The target is a LysR family transcriptional regulator from Bacillota, possibly just one domain of it.

Target sequence: MRYKLKIQIGNNEPNFGKGVVELLELCDKYGSLSKAYKEMGMSNSKAWKIIKRAQEDLGYELVHTTSGGSLGGGSQLTLEGKELVRKYKLFQEKIEMYSEQVFKEVFENE

Starting minibinder: GPPSVFKLSDFPDDLREFLAKQGVTEVDLNASESTKRQQKKALLGYLKADDEDEEDAKFLIEEGFDAEEFIRWHAAVAAGQ

In silico complex, binder last:
């Protein structure tokens, strides 16, 4: 027997979950949101929606975009975005460890 | 100042393709109020065309949608490839 967890965080309508976290991590890695969502097989439309929904609920930006020019273009996580991703991953890790313990106690212990 | 007229080539591929299907050749942020309202509706249609989720419908309302921010964001994303 197995179980699955879906962890979403936020203020009024928690929508910051694994999907947006993966998108943000890849964006940070490549400096390009386009490369990030393409690697995930996600449309540009979906990438925009999940970022904007999360930002609207949280009340701050997660991604800055810069136009090209002498410095080049790109997409970067904000400091708030990096910190939120770090905290989400820590929260997820701790919850998954604890849930594994509880699952064994409830379903493997008579 | 920042550009106020965007050609379709300034946008990511899927947005560009959608706008081309609508017969759009450029987006002008300083167009008439009637044209800006039509642009806003087209952009909302683009976002809704990829969506079957009721939560996106609540998010994608005309009054809360900033078309200029949307256009500039997408142009920047395309330029950052």
């Amino acid at each position: 027997m197995r179980y699955k967890l879906k962890i979403q965080i936020g203020n009024n309508e928690p929508n910051f979950g694994k999907g947006v976290v993966e998108l943000l991590e890849l964006c940070d890695k490549y400096g390009s949101l386009s490369k990030a969502y393409k690697e995930m097989g996600m449309s540009n439309s979906k990438a925009w929606k999940i970022i904007k929904r999360a930002q609207e609920d949280l009340g701050y930006e997660l991604v800055h975009t810069t136009s090209g020019g002498s410095l080049g273009g790109g997409s970067q996580l904000t400091l708030e975005g990096k910190e939120l991703v770090r905290k989400y991953k820590l929260f997820q890790e701790k919850i998954e460890m604890y849930s594994e313990q509880v699952f064994k106690e409830v379903f493997e212990n008579e | 100042g920042p550009p106020s007229v965007f050609k379709l080539s300034d946008f990511p591929d899927d947005l560009r393709e959608f706008l081309a299907k609508q017969g759009v050749t450029e987006v002008d942020l300083n167009a008439s109020e009637s044209t800006k309202r039509q642009q806003k509706k087209a952009l909302l249609g683009y976002l809704k065309a990829d969506d079957e989720d009721e939560e996106d419908a609540k998010f994608l309302i005309e009054e809360g949608f900033d078309a200029e921010e949307f256009i500039r964001w997408h142009a920047a994303v395309a330029a950052g490839q």

Every statement about binding here rests on a computer prediction of the interface, and neither the structures nor the outcomes have been measured.

The first variant carries G80L, at the end of the binder's fourth helix, where the glycine only grazes the target's G31, S32, G73 and G74. By the model, it is less likely to bind than its parent, the starting design. The leucine variant cannot be placed on the target with confidence, so its contacts are unknown. Glycine has no side chain, and there may be too little room for a leucine so close to the target's backbone. G80 stays.

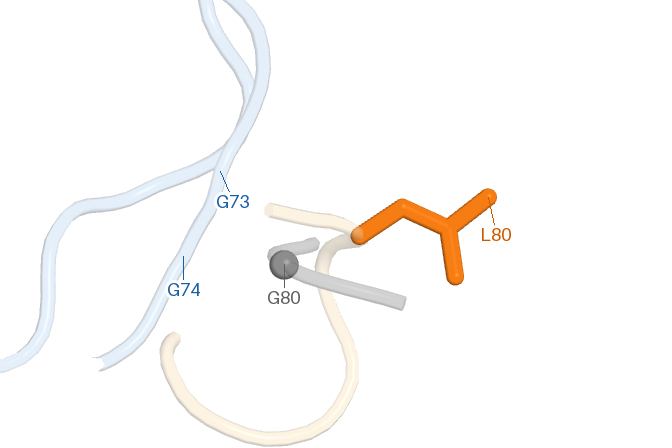
G80L near the target's G73 and G74, with the old residue in gray, the new one in orange and target residues in blue. These views use one predicted model apiece and draw its polar contacts as dashes; some don't hold up in repeat predictions, and the text doesn't count them.

W73Q replaces a tryptophan in the fourth helix that lies against the target's L33, W48, K52 and T65. The model rates this variant less likely to bind, and finds no reliable arrangement for the complex. A broad indole ring can cover aliphatic and aromatic groups at once, along with the carbon stem of a lysine. The smaller, polar glutamine probably leaves much of that surface uncovered. The tryptophan is kept.

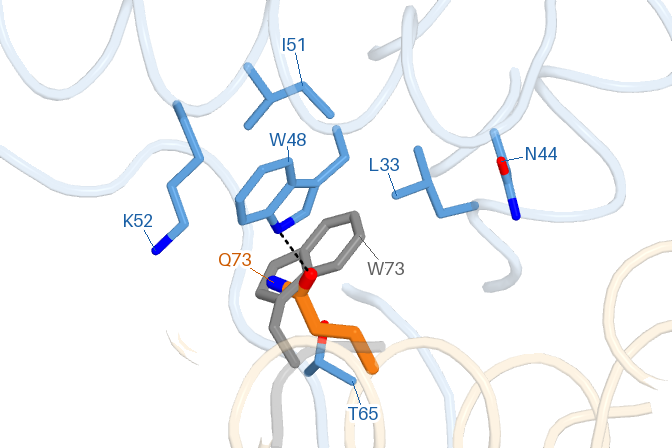
W73Q with the target's L33, N44, W48, I51, K52 and T65.

L47I+F65Y changes two neighbors of the target's W48. The binder's L47, in the second helix, rests against target S45, W48 and K49 and hydrogen-bonds to K49 through its backbone, while F65 reaches W48 from a loop. Together the mutations lower the predicted likelihood of binding, and both are dropped. The variant's position on the target is uncertain. Isoleucine moves the side chain's branch next to the backbone, and tyrosine adds a hydroxyl to a nonpolar contact. Either could disturb the fit, and this variant cannot tell them apart.

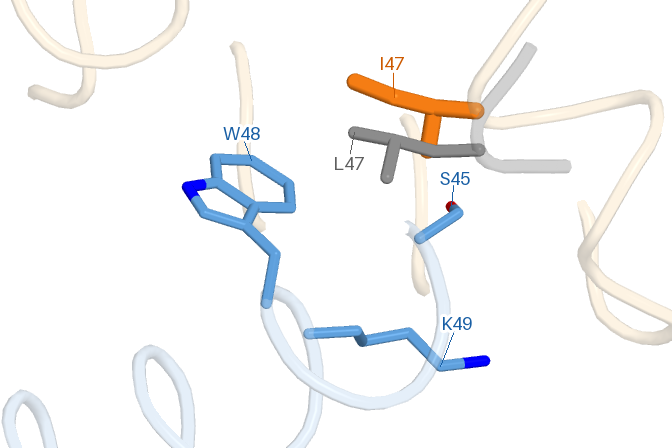
The L47I mutation beside the target's S45, W48 and K49.

L47Q alters that leucine alone, at its contact with the target's S45, W48 and K49. This variant is also less likely to bind than the parent, according to the model, which gives it no dependable binding mode. Glutamine is close to leucine in size but ends in a polar amide. The likely cost is a poorer nonpolar contact with the target's tryptophan ring and lysine stem, so L47 remains.

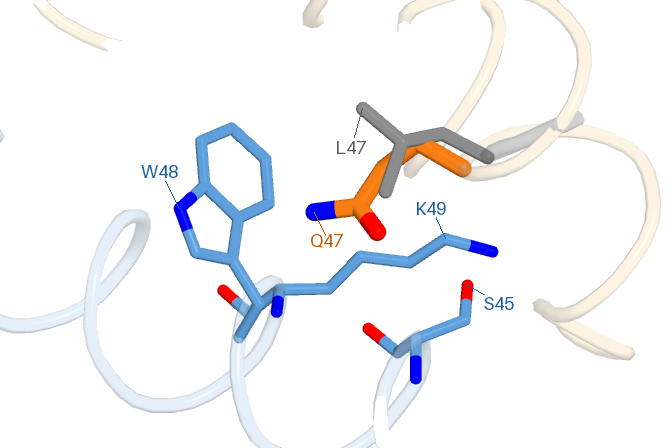
L47Q with the target's S45, W48 and K49, the variant laid onto the parent's pose.

I61T+Q81D pairs a loop isoleucine that has no lasting contact with the target and the C-terminal glutamine, which leans on target S34. The model finds the variant more likely to bind, and it becomes the parent. T61 also stays clear of the target, whereas D81 forms hydrogen bonds with the target's S32 and S34. A carboxylate is a good acceptor for serine hydroxyls, and the nearby target lysines K35 and K38 may favor a negative charge. That makes D81 the easier explanation, but the mutations arrive together and neither can be credited alone.

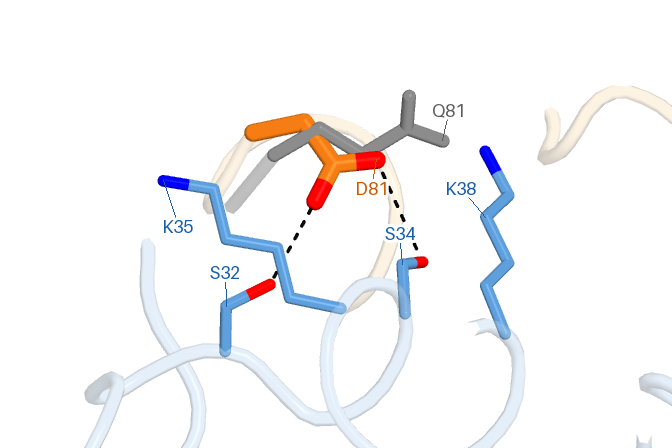
The Q81D mutation with the target's S32, S34, K35 and K38.

D50W falls in the second helix, where the parent's aspartate hydrogen-bonds to the target's S43 and S45. Binding becomes less likely in the model, and the variant is set aside. No trustworthy complex emerges for it. Tryptophan cannot accept hydrogen bonds as a carboxylate does, and its large ring may crowd a polar spot that suits a short side chain.

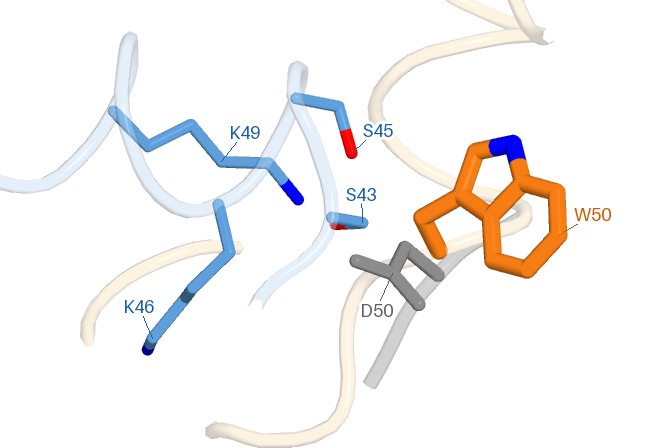
D50W among the target's S43, S45, K46 and K49.

E54V changes a glutamate in the third helix that makes no consistent contact with the target. The result is more likely to bind, by the model, and takes over as the parent. The valine does not engage the target either, but contacts appear elsewhere. Binder Y46 hydrogen-bonds to the backbone of target S45, binder D53 forms a salt bridge with target K46, and the backbone of binder E55 hydrogen-bonds to target R53. The effect seems indirect: removing a charge from this very acidic stretch may let its neighbors settle differently against the target.

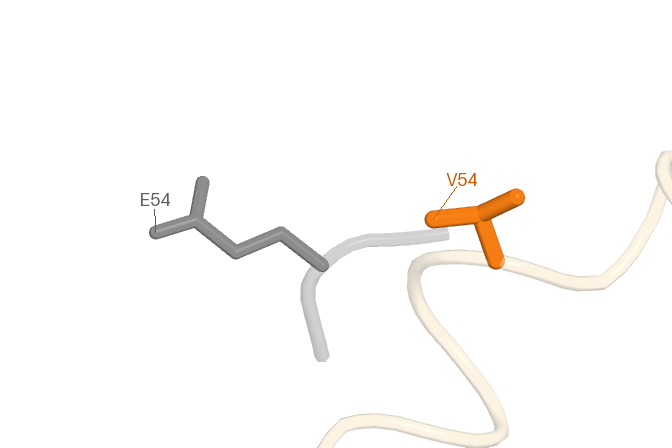
E54V, with the old binder laid onto the new pose and no target residue close enough to draw.

L47V shortens the leucine that, in this parent, touches the target's W48 and K49 and makes a backbone hydrogen bond to K49. The model judges the variant less likely to bind, so the parent is unchanged. Valine keeps the hydrogen bond and the contact with W48 but no longer packs against K49, and the salt bridge from binder D53 to target K46 disappears. Taken with the glutamine and isoleucine variants, this suggests that the site prefers leucine's particular reach and shape as well as its nonpolar character, although isoleucine is seen only alongside another mutation.

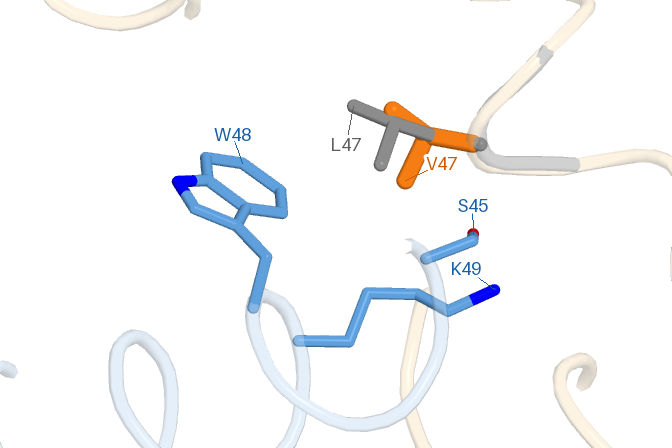
L47V next to the target's S45, W48 and K49.

H74Q replaces a histidine in the fourth helix that hydrogen-bonds to the target's N44 and sits against its W48. By the model, this variant is far more likely to bind, and it is the new parent. Glutamine retains the hydrogen bond to N44 and gives up the contact with W48. Its flexible amide can both donate and accept, so it may meet the asparagine at a better angle than a rigid ring does, or relieve crowding beside the tryptophan. The contacts alone do not account for so large a gain.

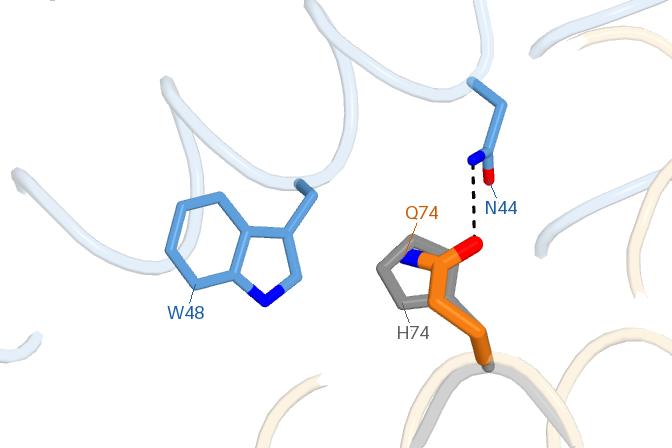
H74Q with the target's N44 and W48.

A67L enlarges an alanine near the start of the fourth helix, out of contact with the target. The predicted likelihood of binding is about the same as the parent's. Leucine finds no partner on the target, and the hydrogen bond from binder Y46 to the backbone of target S45 drops out at no evident cost. Extra nonpolar surface probably offers little this far from the interface, and the mutation is not carried forward.

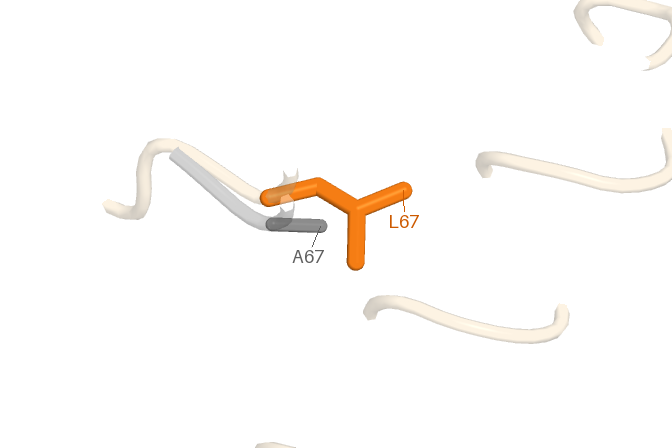
A67L, with no target residue near enough to be shown.

D50H+D81N removes two negative charges. In the current parent, D50 no longer holds a stable contact with the target, while D81 hydrogen-bonds to target S34. The pair leaves the binder less likely to bind, by the model, and both aspartates stay. H50 comes to rest against target S45, and N81 preserves the hydrogen bond to S34, so lost contacts do not explain the decline. Weaker attraction to the target's lysine-rich surface is one possibility. A ring at position 50 may also fit poorly, as suggested for tryptophan, but the two mutations cannot be separated here.

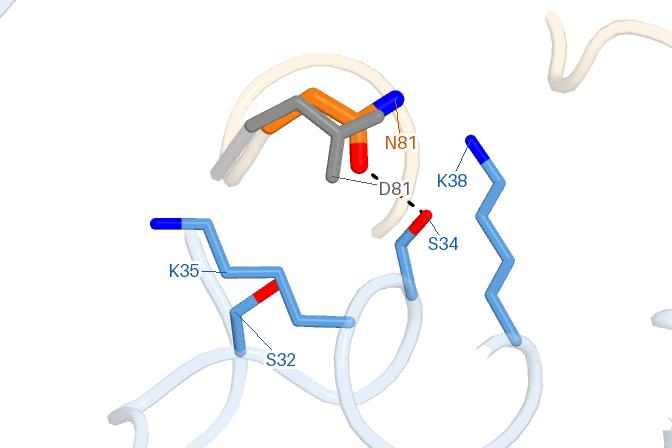
The D81N mutation with the target's S32, S34, K35 and K38.

Y46E replaces a tyrosine in the second helix that hydrogen-bonds to the target's N44 and to the backbone of its S45, while also lying against S45. The model makes this variant far less likely to bind, and it is discarded. Glutamate keeps no regular contact with the target. Tyrosine's ring both packs and holds a hydroxyl out at a fixed distance, and a shorter, flexible acid apparently does neither job. A negative charge is evidently no substitute for that fit, even on a basic target.

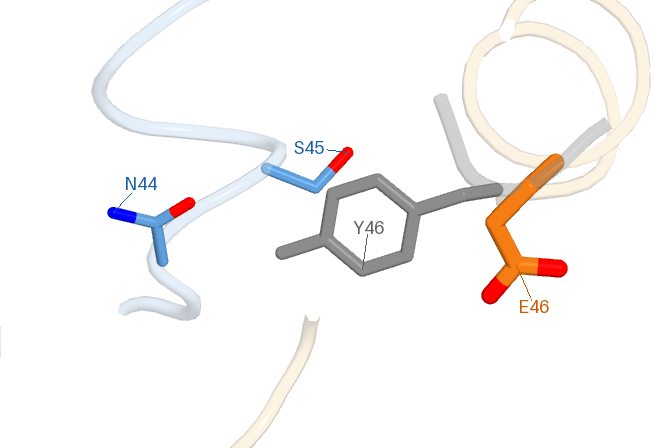
Y46E beside the target's N44 and S45.

E52D trims a loop glutamate that has no persistent partner on the target. In the model, the variant is about as likely to bind as the parent, which keeps its place. Aspartate makes no lasting contact either, and the bond between binder Y46 and the backbone of target S45 again goes missing. With the charge preserved and no direct contact at stake, side-chain length seems to matter little here.

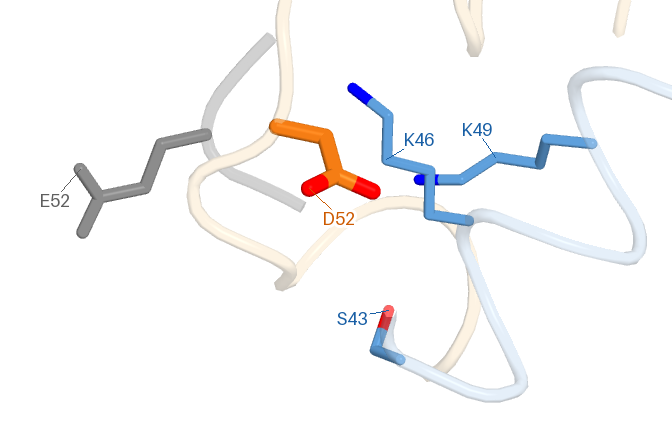
E52D with the target's S43, K46 and K49.

V77N+A79H changes two residues late in the fourth helix. V77 nestles against the target's L33 and S34, and A79 just brushes the target's G68 and G73. Predicted binding becomes much less likely, and neither mutation is kept. N77 still touches L33 and gains a hydrogen bond to target S75, but it loses S34, while H79 makes no sustained contact. Elsewhere, binder D53 now lies against target K49. A polar amide beside the target's leucine may be costly, as may a bulky ring near its glycine-rich loop, and the blame cannot be assigned to either alone. The new contacts are not enough to offset the loss.

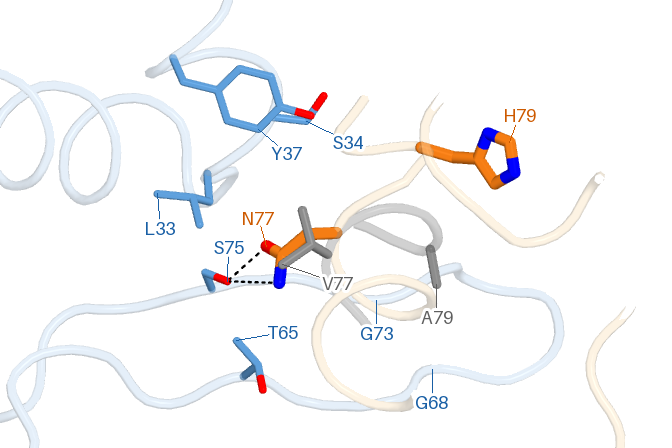
V77N+A79H with the target's L33, S34, Y37, T65, G68, G73 and S75.

F65L swaps the loop phenylalanine that touches the target's W48 for an aliphatic residue. The model sees essentially no change in the likelihood of binding, and the parent retains F65. Leucine still meets W48, while other contacts shift. Binder V54 now lies against target K49 and R53, and binder A76 forms a backbone-to-backbone hydrogen bond with target G74. In exchange, binder L47 loses target S45, and binder D56 loses its salt bridges to target K46 and R53. These changes may roughly cancel, and position 65 appears to manage without an aromatic ring so long as the side chain is nonpolar.

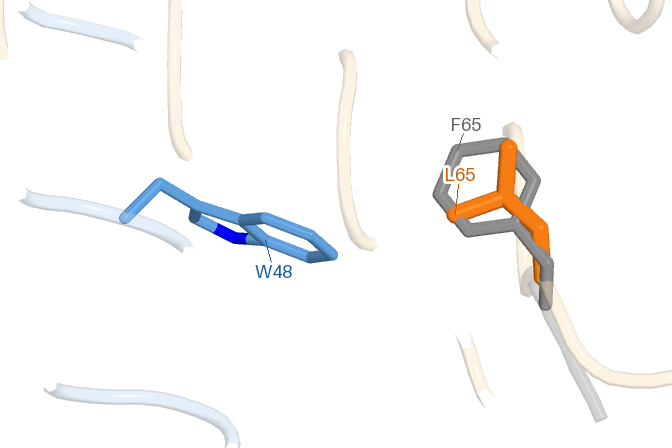
F65L against the target's W48.

A57D adds an acid to the third helix, where the alanine has only a glancing contact with target K49. This variant is neither more nor less likely to bind to any clear degree, by the model, and is not adopted. D57 lies against target R53 and forms a salt bridge with it. However, binder D56 loses its bridges to target K46 and R53, and binder Y46 loses its bond to the backbone of target S45. The new aspartate seems to take over its neighbor's partner, leaving no net benefit.

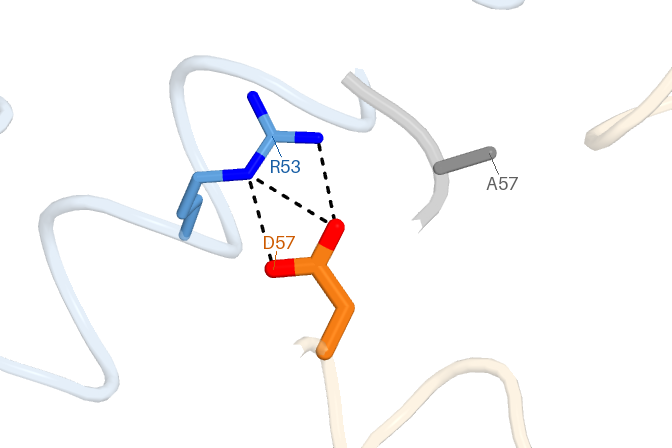
A57D with the target's R53, the old binder laid onto the new pose.

The best design overall carries E54V+I61T+H74Q+Q81D. By the model, it is far more likely to bind than the starting design, and its interface is predicted with confidence.

Final minibinder: GPPSVFKLSDFPDDLREFLAKQGVTEVDLNASESTKRQQKKALLGYLKADDEDVEDAKFLTEEGFDAEEFIRWQAAVAAGD

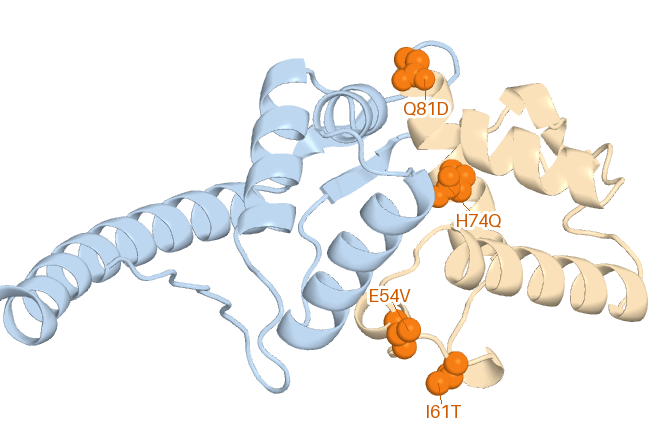
The whole final complex, with the target in pale blue, the binder in pale orange and side chains that differ from the start as orange spheres.

The predictions favor a binder that surrounds the target's W48 with nonpolar side chains, here L47, F59, L60, F65, F70 and W73. Position 47 does best with leucine, and position 73 with a large ring that also reaches target L33 and T65, while position 65 accepts phenylalanine or leucine. Binder A76 and V77 extend this surface across target T65, L33 and S34. Around the target's N44 and S45, the model prefers well-placed hydrogen-bonding groups, above all tyrosine at binder position 46 and glutamine at 74, with P12 and D14 also meeting N44.

Acidic binder residues line the edges of the predicted interface. D13 pairs with target K38, D53 with K46, D56 with K46 and R53, and E69 with K52, while D81 hydrogen-bonds to target S34. More acid is not always favored, however: valine beats glutamate at binder position 54, and an aspartate at 57 brings no gain. The predictions argue against polar replacements for the binder's L47 or W73, a shorter side chain at 47, an acid in place of Y46, and added bulk at 50 or 80. They also disfavor removing the charges at 50 and 81 together, and combining a polar residue at 77 with a large one at 79.